# Minibinder substitutions against a clostridial diphosphokinase

The target is 2-amino-4-hydroxy-6-hydroxymethyldihydropteridine diphosphokinase from Clostridia.

Target sequence: MADPENLAYISIGSNLGDRAENCRRAMAAIQDHSLQVTKASRLYLTEPVGGIEQPWFANQVVEVRTTLAPRELLARLLAVEHEMGRVRQERWGPRIIDLDLLLYGDRVVQEPDLILPHPRLGERAFVLVPLAEIVPEVKLPNGVSAKNHLHNNQFSEKVLPWPAEDGIIQTDGITFA

Starting binder sequence: NEIEDLEIIAGAYIYEIKQYLKKLVKLKKKAKKKGNGKKYKKKIKKVKKKLKKKIKFLIKVIKILKKLLQ

Predicted starting complex, target first:
């Protein structure tokens, strides 16, 4: 009997080096026969949180189809972070890559090293904006869709479209040719 | 506002340019030490192409900013 497949959502972020390339490489590195990316948001240029001056992030969210159990999926993400050389001189400093498991189907997990849905999912515009792009109707822990939650709340950090490689310049709501 | 957002975007391009410049310096040093100049020449050419593209985009943002500030 084939293992059941589940949908999961993963946040990908980088604020060190070639940030967009790092996100692309991480997305490729997590995939194999047991885990396939089925949706990917655009990249976003996002303001760091936590009060530490550091480079802005390239962020995106992906939907994956997987036969991996939640703990196995988490282990995969940690292995990719390790292989890509997650460098920490400071706890909150720049990162080559950061992979976070946001949601795994409708499962709720409350373990010391694995909490699902991600405990700060509803607090982070840099996750919510790309998540709402690809799955606007997905339910957050409070029962509200990602789209409605983003609409009904205010977030202080800026989230802009990642600067395009085609020379089109976009700000919030305006495109410059 | 749009001026603030464009300044942030310009900063993002400047960051990328700095990263490509750092990579060029490292590649040129490796090309001298390794004696494998053909291999590193190709890598240097690719990075230079990406660098020129980012500079072009930064100039575009600056031109838009100049128009908005007049």
């Amino acid at each position: 009997m084939a293992d059941p497949e589940n949908l999961a959502y993963i946040s990908i972020g980088s604020n060190l080096g070639d940030r967009a390339e790092n996100c692309r490489r991480a997305m490729a590195a997590i995939q194999d026969h047991s885990l396939q990316v089925t949706k990917a948001s655009r990249l976003y240029l996002t303001e760091p949180v936590g009060g530490i001056e550091q480079p802005w992030f390239a962020n995106q969210v992906v939907e994956v189809r997987t036969t991996l159990a939640p703990r196995e999926l988490l282990a995969r993400l940690l292995a990719v972070e390790h292989e890509m050389g997650r460098v920490r001189q400071e706890r909150w400093g720049p990162r080559i890559i950061d992979l976070d498991l946001l949601l795994y189907g409708d499962r709720v997990v409350q373990e010391p090293d694995l909490i699902l849905p991600h405990p700060r999912l509803g607090e982070r515009a840099f996750v919510l904006v790309p998540l709402a792009e690809i799955v606007p109707e997905v339910k957050l822990p409070n029962g509200v869709s990602a789209k409605n939650h983003l609409h009904n709340n205010q977030f202080s950090e800026k989230v802009l479209p990642w600067p395009a490689e085609d020379g089109i310049i976009q700000t919030d709501g305006i495109t410059f040719a | 506002n749009e001026i603030e957002d464009l300044e942030i975007i310009a900063g993002a391009y400047i960051y990328e340019i700095k990263q490509y410049l750092k990579k060029l310096v490292k590649l040129k040093k490796k090309a001298k030490k390794k004696g494998n100049g053909k291999k590193y020449k190709k890598k240097i050419k690719k990075v230079k192409k990406k660098l020129k593209k980012k500079i072009k985009f930064l100039i575009k943002v600056i031109k838009i900013l100049k128009k908005l500030l007049q």

All structures and binding outcomes here were predicted by a computer model, not measured.

## Tyr20Phe

In this model, Tyr20Phe left the binder no better or worse at binding the target. Tyr20, on the binder's first helix, only grazed the target's Asp18, and phenylalanine did the same. The hydroxyl apparently contributed little at this stage, and tyrosine stayed.

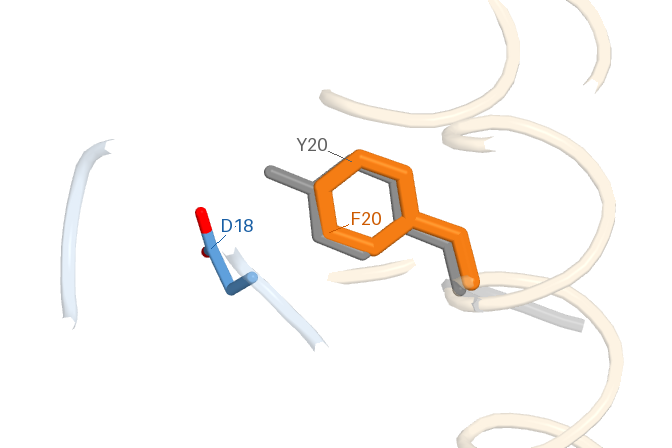
Tyr20Phe beside the target's Asp18, with the old side chain in gray, the new one in orange and target residues in blue. Each close-up shows one of several predicted models, with close polar atoms joined by dashes; the text counts only contacts that most of the models share.

## Leu6Ala

For Leu6Ala, predicted binding was down. Leu6, early in the first helix, had packed against the target's strand residues Thr171 and Phe176. The mutant could not be placed confidently, but alanine's lone methyl group was probably too small to cover that surface. Leucine was retained.

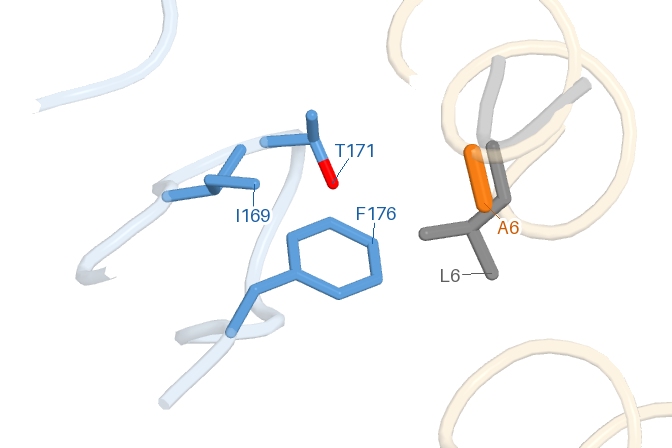
Leu6Ala with the target's Ile169, Thr171 and Phe176.

## Ala12Ser

Set against the best design so far, the Ala12Ser mutant was predicted to bind more strongly. Serine kept alanine's packing against the target's Leu45 and added a hydrogen bond to its Arg19. A small polar side chain seems to suit this first-helix spot between a hydrophobic residue and a charged one.

Elsewhere, the binder's Glu16 no longer sat near the like charge of the target's Asp18, which may also have helped. The binder's Tyr13 and Lys60 lost contacts with the target's Ile169 and Gly167, respectively. Ser12 was carried forward.

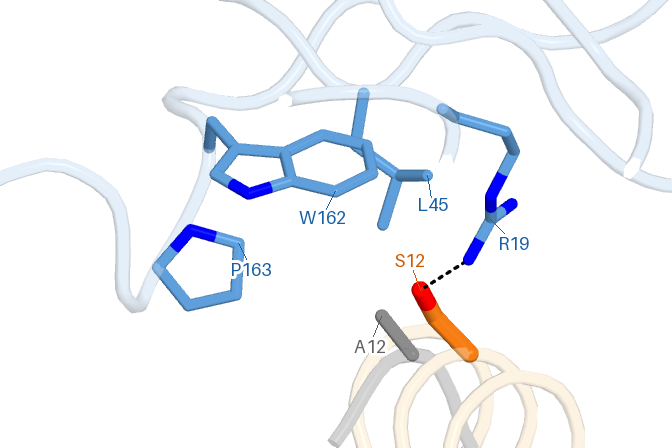
Ala12Ser with the target's Arg19, Leu45, Trp162 and Pro163.

## Lys38Glu

Lys38Glu appeared to make no difference to modelled binding. Neither side chain at this second-helix position made a lasting contact with the target, which probably explains why reversing the charge mattered so little. The substitution was not kept.

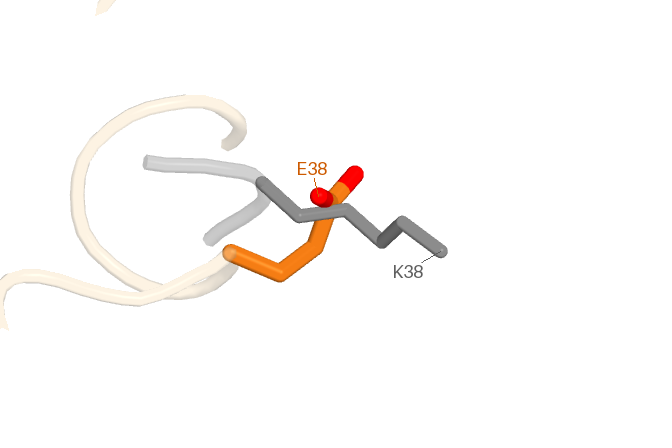
Lys38Glu, with no target residue close enough to be drawn.

## Asp5Leu

With Asp5Leu, the prediction was for weaker binding. Asp5, on the first helix, had formed a salt bridge with the target's Lys158 and packed against its Leu160. The model found no reliable pose for the mutant. Leucine cannot pair with a lysine's charge, so losing the salt bridge is a likely cause. Aspartate stayed.

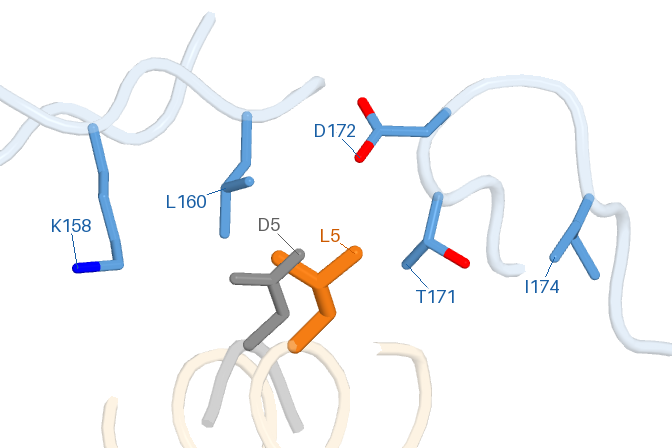
Asp5Leu with the target's Lys158, Leu160, Thr171, Asp172 and Ile174.

## Glu16Ile + Lys23Leu

Compared with the best design so far, Glu16Ile + Lys23Leu was a far weaker binder in the prediction, and its placement was uncertain. Both positions lie on the first helix, where Glu16 had made a salt bridge with the target's Arg19 and Lys23 had no regular partner. Removing the acid is a plausible cause, but the substitutions were not tested separately. Both were dropped.

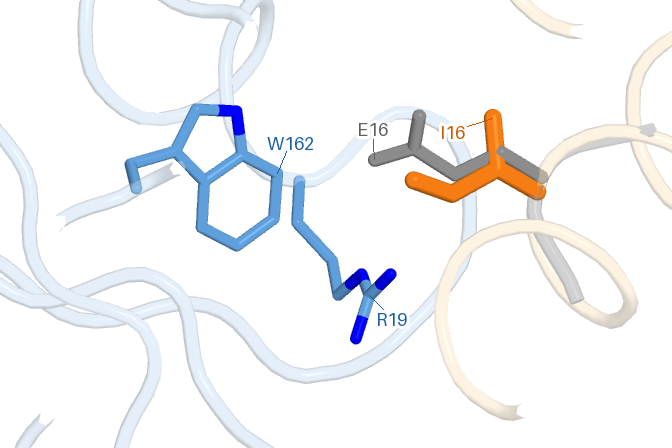
Glu16Ile with the target's Arg19 and Trp162, the mutant laid onto the earlier design's pose.

## Glu4Pro + Lys23Leu + Lys30Asp

In the model, Glu4Pro + Lys23Leu + Lys30Asp made the binder much worse at binding, again without a dependable pose. Of these first-helix residues, Glu4 had only brushed the target's Lys158, and neither lysine had a steady contact, so lost contacts explain little. Proline may have disturbed the helix, since it lacks a backbone hydrogen to donate. Lys23Leu, shared with the previous mutant, is also a suspect. None was kept.

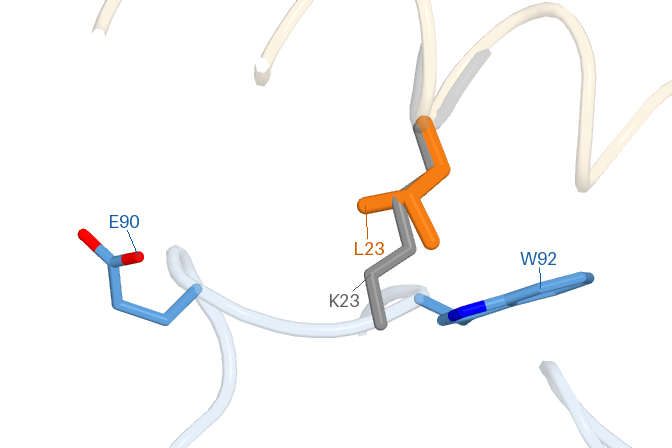
Lys23Leu with the target's Glu90 and Trp92, the mutant laid onto the earlier design's pose.

## Gln19Thr

For Gln19Thr, computed binding was up by a large margin. This first-helix position packed against the target's loop residue Gly17 both before and after, so the contacts do not explain the gain. Glycine lets a partner come close to the backbone, and compact threonine may have fitted there better than long, flexible glutamine. Thr19 joined the design.

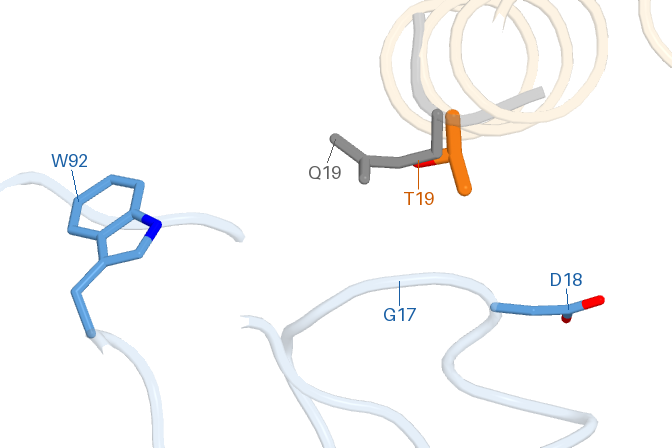
Gln19Thr with the target's Gly17, Asp18 and Trp92.

## Ile8Val + Ser12Thr + Phe57Leu

The Ile8Val + Ser12Thr + Phe57Leu mutant was predicted to bind far more weakly than the best design so far. On the first helix, Val8 kept isoleucine's packing against the target's Trp56 and Leu160, but traded Lys158 for Leu45. Thr12 still touched the target's Leu45 and reached its Trp162, yet lost serine's hydrogen bonding to Arg19. On the second helix, Phe57 had lain against the target's Glu165, Asp166 and Gly167, while leucine retained only Glu165.

The binder's Tyr13 gained a hydrogen bond to the backbone of the target's Ala164. The lost bonding to Arg19 may have outweighed it, though no single substitution can be blamed. The set was discarded.

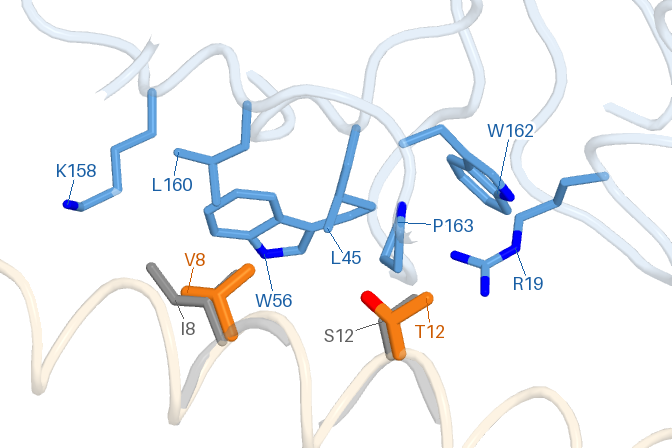
Ile8Val + Ser12Thr with the target's Arg19, Leu45, Trp56, Lys158, Leu160, Trp162 and Pro163.

## Lys53Arg

Lys53Arg left modelled binding essentially unchanged. Lys53, on the second helix, had made a salt bridge with the target's Glu165 and a hydrogen bond to its backbone. Arginine kept only the salt bridge, suggesting that the charge was the more useful feature. Lysine remained.

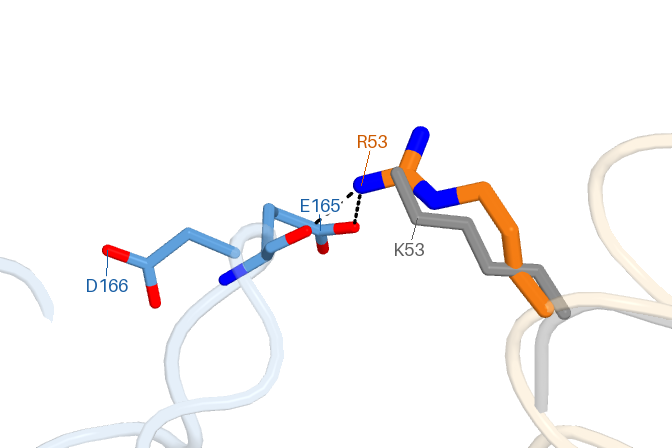
Lys53Arg with the target's Glu165 and Asp166.

## Ile8Met

With Ile8Met, predicted binding fell sharply. Methionine packed against the same target residues as isoleucine: Trp56, Lys158 and Leu160. The binder's Asp5, Ile9 and Tyr13 even gained contacts, so the contact pattern does not account for the drop. Perhaps this patch prefers isoleucine's particular branched shape to a flexible chain. Ile8 stayed.

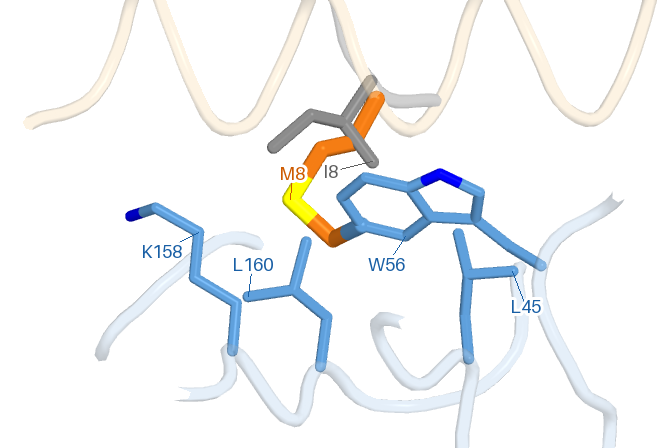
Ile8Met with the target's Leu45, Trp56, Lys158 and Leu160.

## Glu16Asp + Phe57Leu

Against the best design so far, Glu16Asp + Phe57Leu came out as a stronger predicted binder. By now the binder's Glu16 only skimmed the target's Arg19 and Trp162, and the shorter aspartate restored a salt bridge to Arg19. Leu57 packed against the target's Glu165 and Gly167, giving up Asp166.

Elsewhere, the binder's Tyr13 hydrogen-bonded to the backbone of the target's Ala164, Lys60 packed against its Ala177, and Lys53 lost the salt bridge to its Glu165. A better-placed acid is a reasonable explanation, but neither substitution was isolated. Both were carried forward, even though Phe57Leu had earlier been part of a much poorer combination.

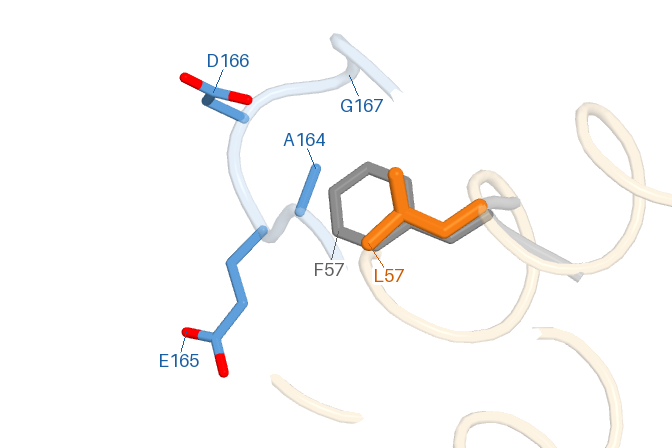
Phe57Leu with the target's Ala164, Glu165, Asp166 and Gly167.

## Glu2Ile + Tyr13Thr + Leu65Ile

In this model, Glu2Ile + Tyr13Thr + Leu65Ile made the binder better at binding the target. At the start of the first helix, Glu2 had packed against the target's Ile174, and isoleucine extended this to Asp172 and Phe176, a sensible match for a partly hydrophobic surface. Thr13 gave up tyrosine's contacts with the target's Pro163 and Ala164. Position 65, on the second helix, had no stable contact either way.

The wider interface shifted too. The binder's Asp5 gained a hydrogen bond to the target's Thr171, Lys50 a salt bridge to its Glu21, and Leu57 packing against its Pro163. The binder's Leu6, Ile9 and Lys54 lost contacts with the target's Thr171, Pro163 and Glu165, respectively. Credit belongs to the whole set, which was kept.

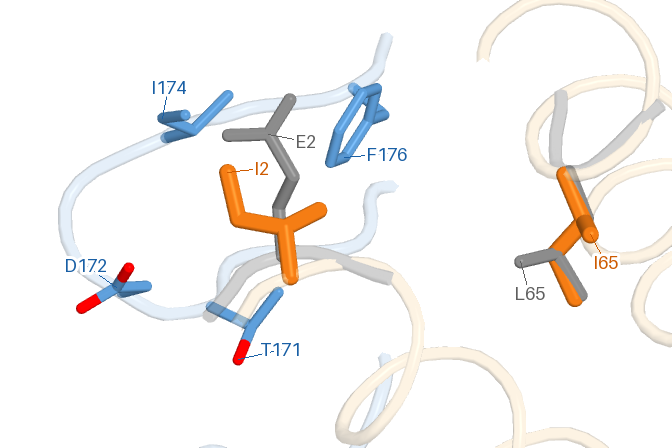
Glu2Ile + Leu65Ile with the target's Thr171, Asp172, Ile174 and Phe176.

## Leu57Arg + Lys60Met

For Leu57Arg + Lys60Met, the computed result was weaker binding. Leu57 had packed against the target's Pro163 and Ile169. Arginine kept Pro163 and hydrogen-bonded to the Ala164 backbone, but lost Ile169. The binder's Lys60 had hydrogen-bonded to the backbone of the target's Gly167, Phe176 and Ala177, whereas methionine simply packed against Gly167 and Ile169.

The binder's Ile9 and Val61 gained packing, while Lys50 lost its salt bridge to the target's Glu21. The extra packing may not have repaid the lost polar contacts, although either substitution could be responsible. Neither was adopted.

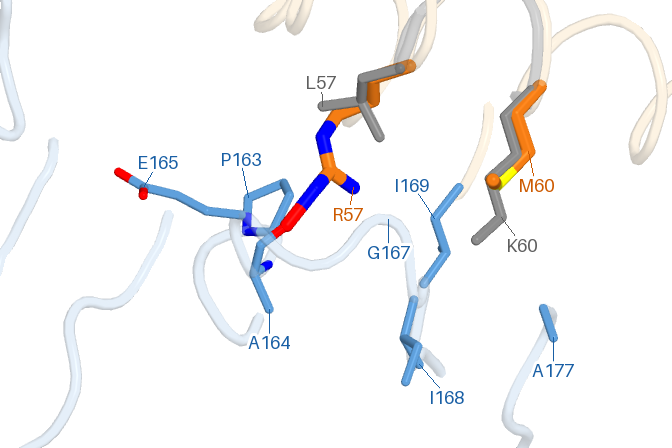
Leu57Arg + Lys60Met with the target's Pro163, Ala164, Glu165, Gly167, Ile168, Ile169 and Ala177.

## Lys53Arg in the updated design

Set against the best design so far, the Lys53Arg mutant was predicted to bind about equally well. The binder's Lys53 was again forming a salt bridge with the target's Glu165, and arginine preserved it. Either positive side chain seemed adequate, and lysine stayed.

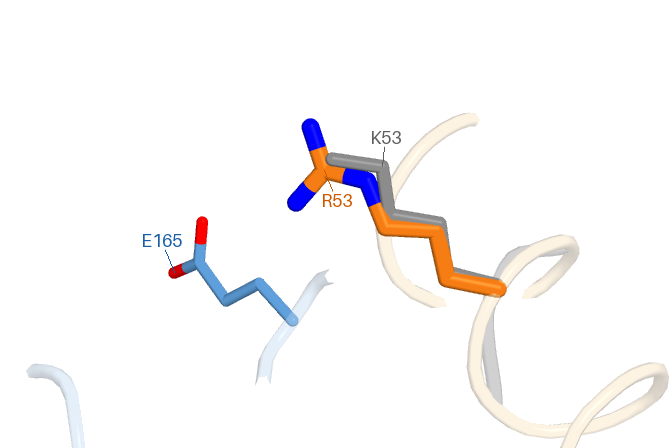
Lys53Arg with the target's Glu165.

## What this target wants from a binder

The best design overall carried Glu2Ile + Ala12Ser + Tyr13Thr + Glu16Asp + Gln19Thr + Phe57Leu + Leu65Ile. It was predicted to bind far better than the starting binder, with a confidently modelled interface.

Final binder sequence: NIIEDLEIIAGSTIYDIKTYLKKLVKLKKKAKKKGNGKKYKKKIKKVKKKLKKKIKLLIKVIKIIKKLLQ

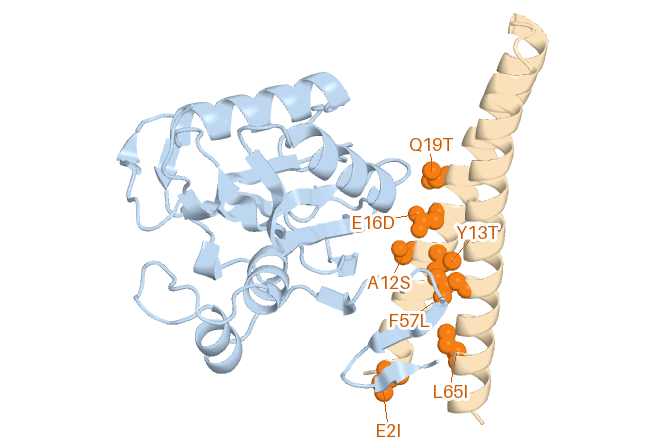
The final complex, with the target in pale blue, the binder in pale orange and side chains that differ from the start as orange spheres.

The predictions favor hydrophobic side chains early in the binder's first helix: Ile2 and Leu6 against the target's Phe176, and Ile8 against its Trp56, Lys158 and Leu160. Between them, acidic Asp5 pairs with the target's Lys158. Further along, they favor a small hydrogen-bonding serine at position 12 and an aspartate at 16, both engaging the target's Arg19, and compact threonine at 19 against its Gly17. The binder's Tyr15, never varied, also contacts the target's Gly17, Arg19 and Pro55.

On the second helix, the favored design puts Leu57 against the target's Pro163 and Ile169, and the untested Ile64 against its Phe176. Positive side chains supply the polar contacts: Lys50 to the target's Asp18 and Glu21, lysine or arginine at 53 to its Glu165, and Lys60 to its backbone.

The predictions argue against shrinking the binder's Leu6 to alanine, replacing Asp5 with leucine, or swapping Ile8 for methionine, even though that swap keeps the same neighbors. With less certainty, because they were tried only in combinations, they also discourage valine at 8, threonine at 12, arginine at 57, hydrophobic replacements at 16, 23 or 60, and proline at 4 alongside aspartate at 30.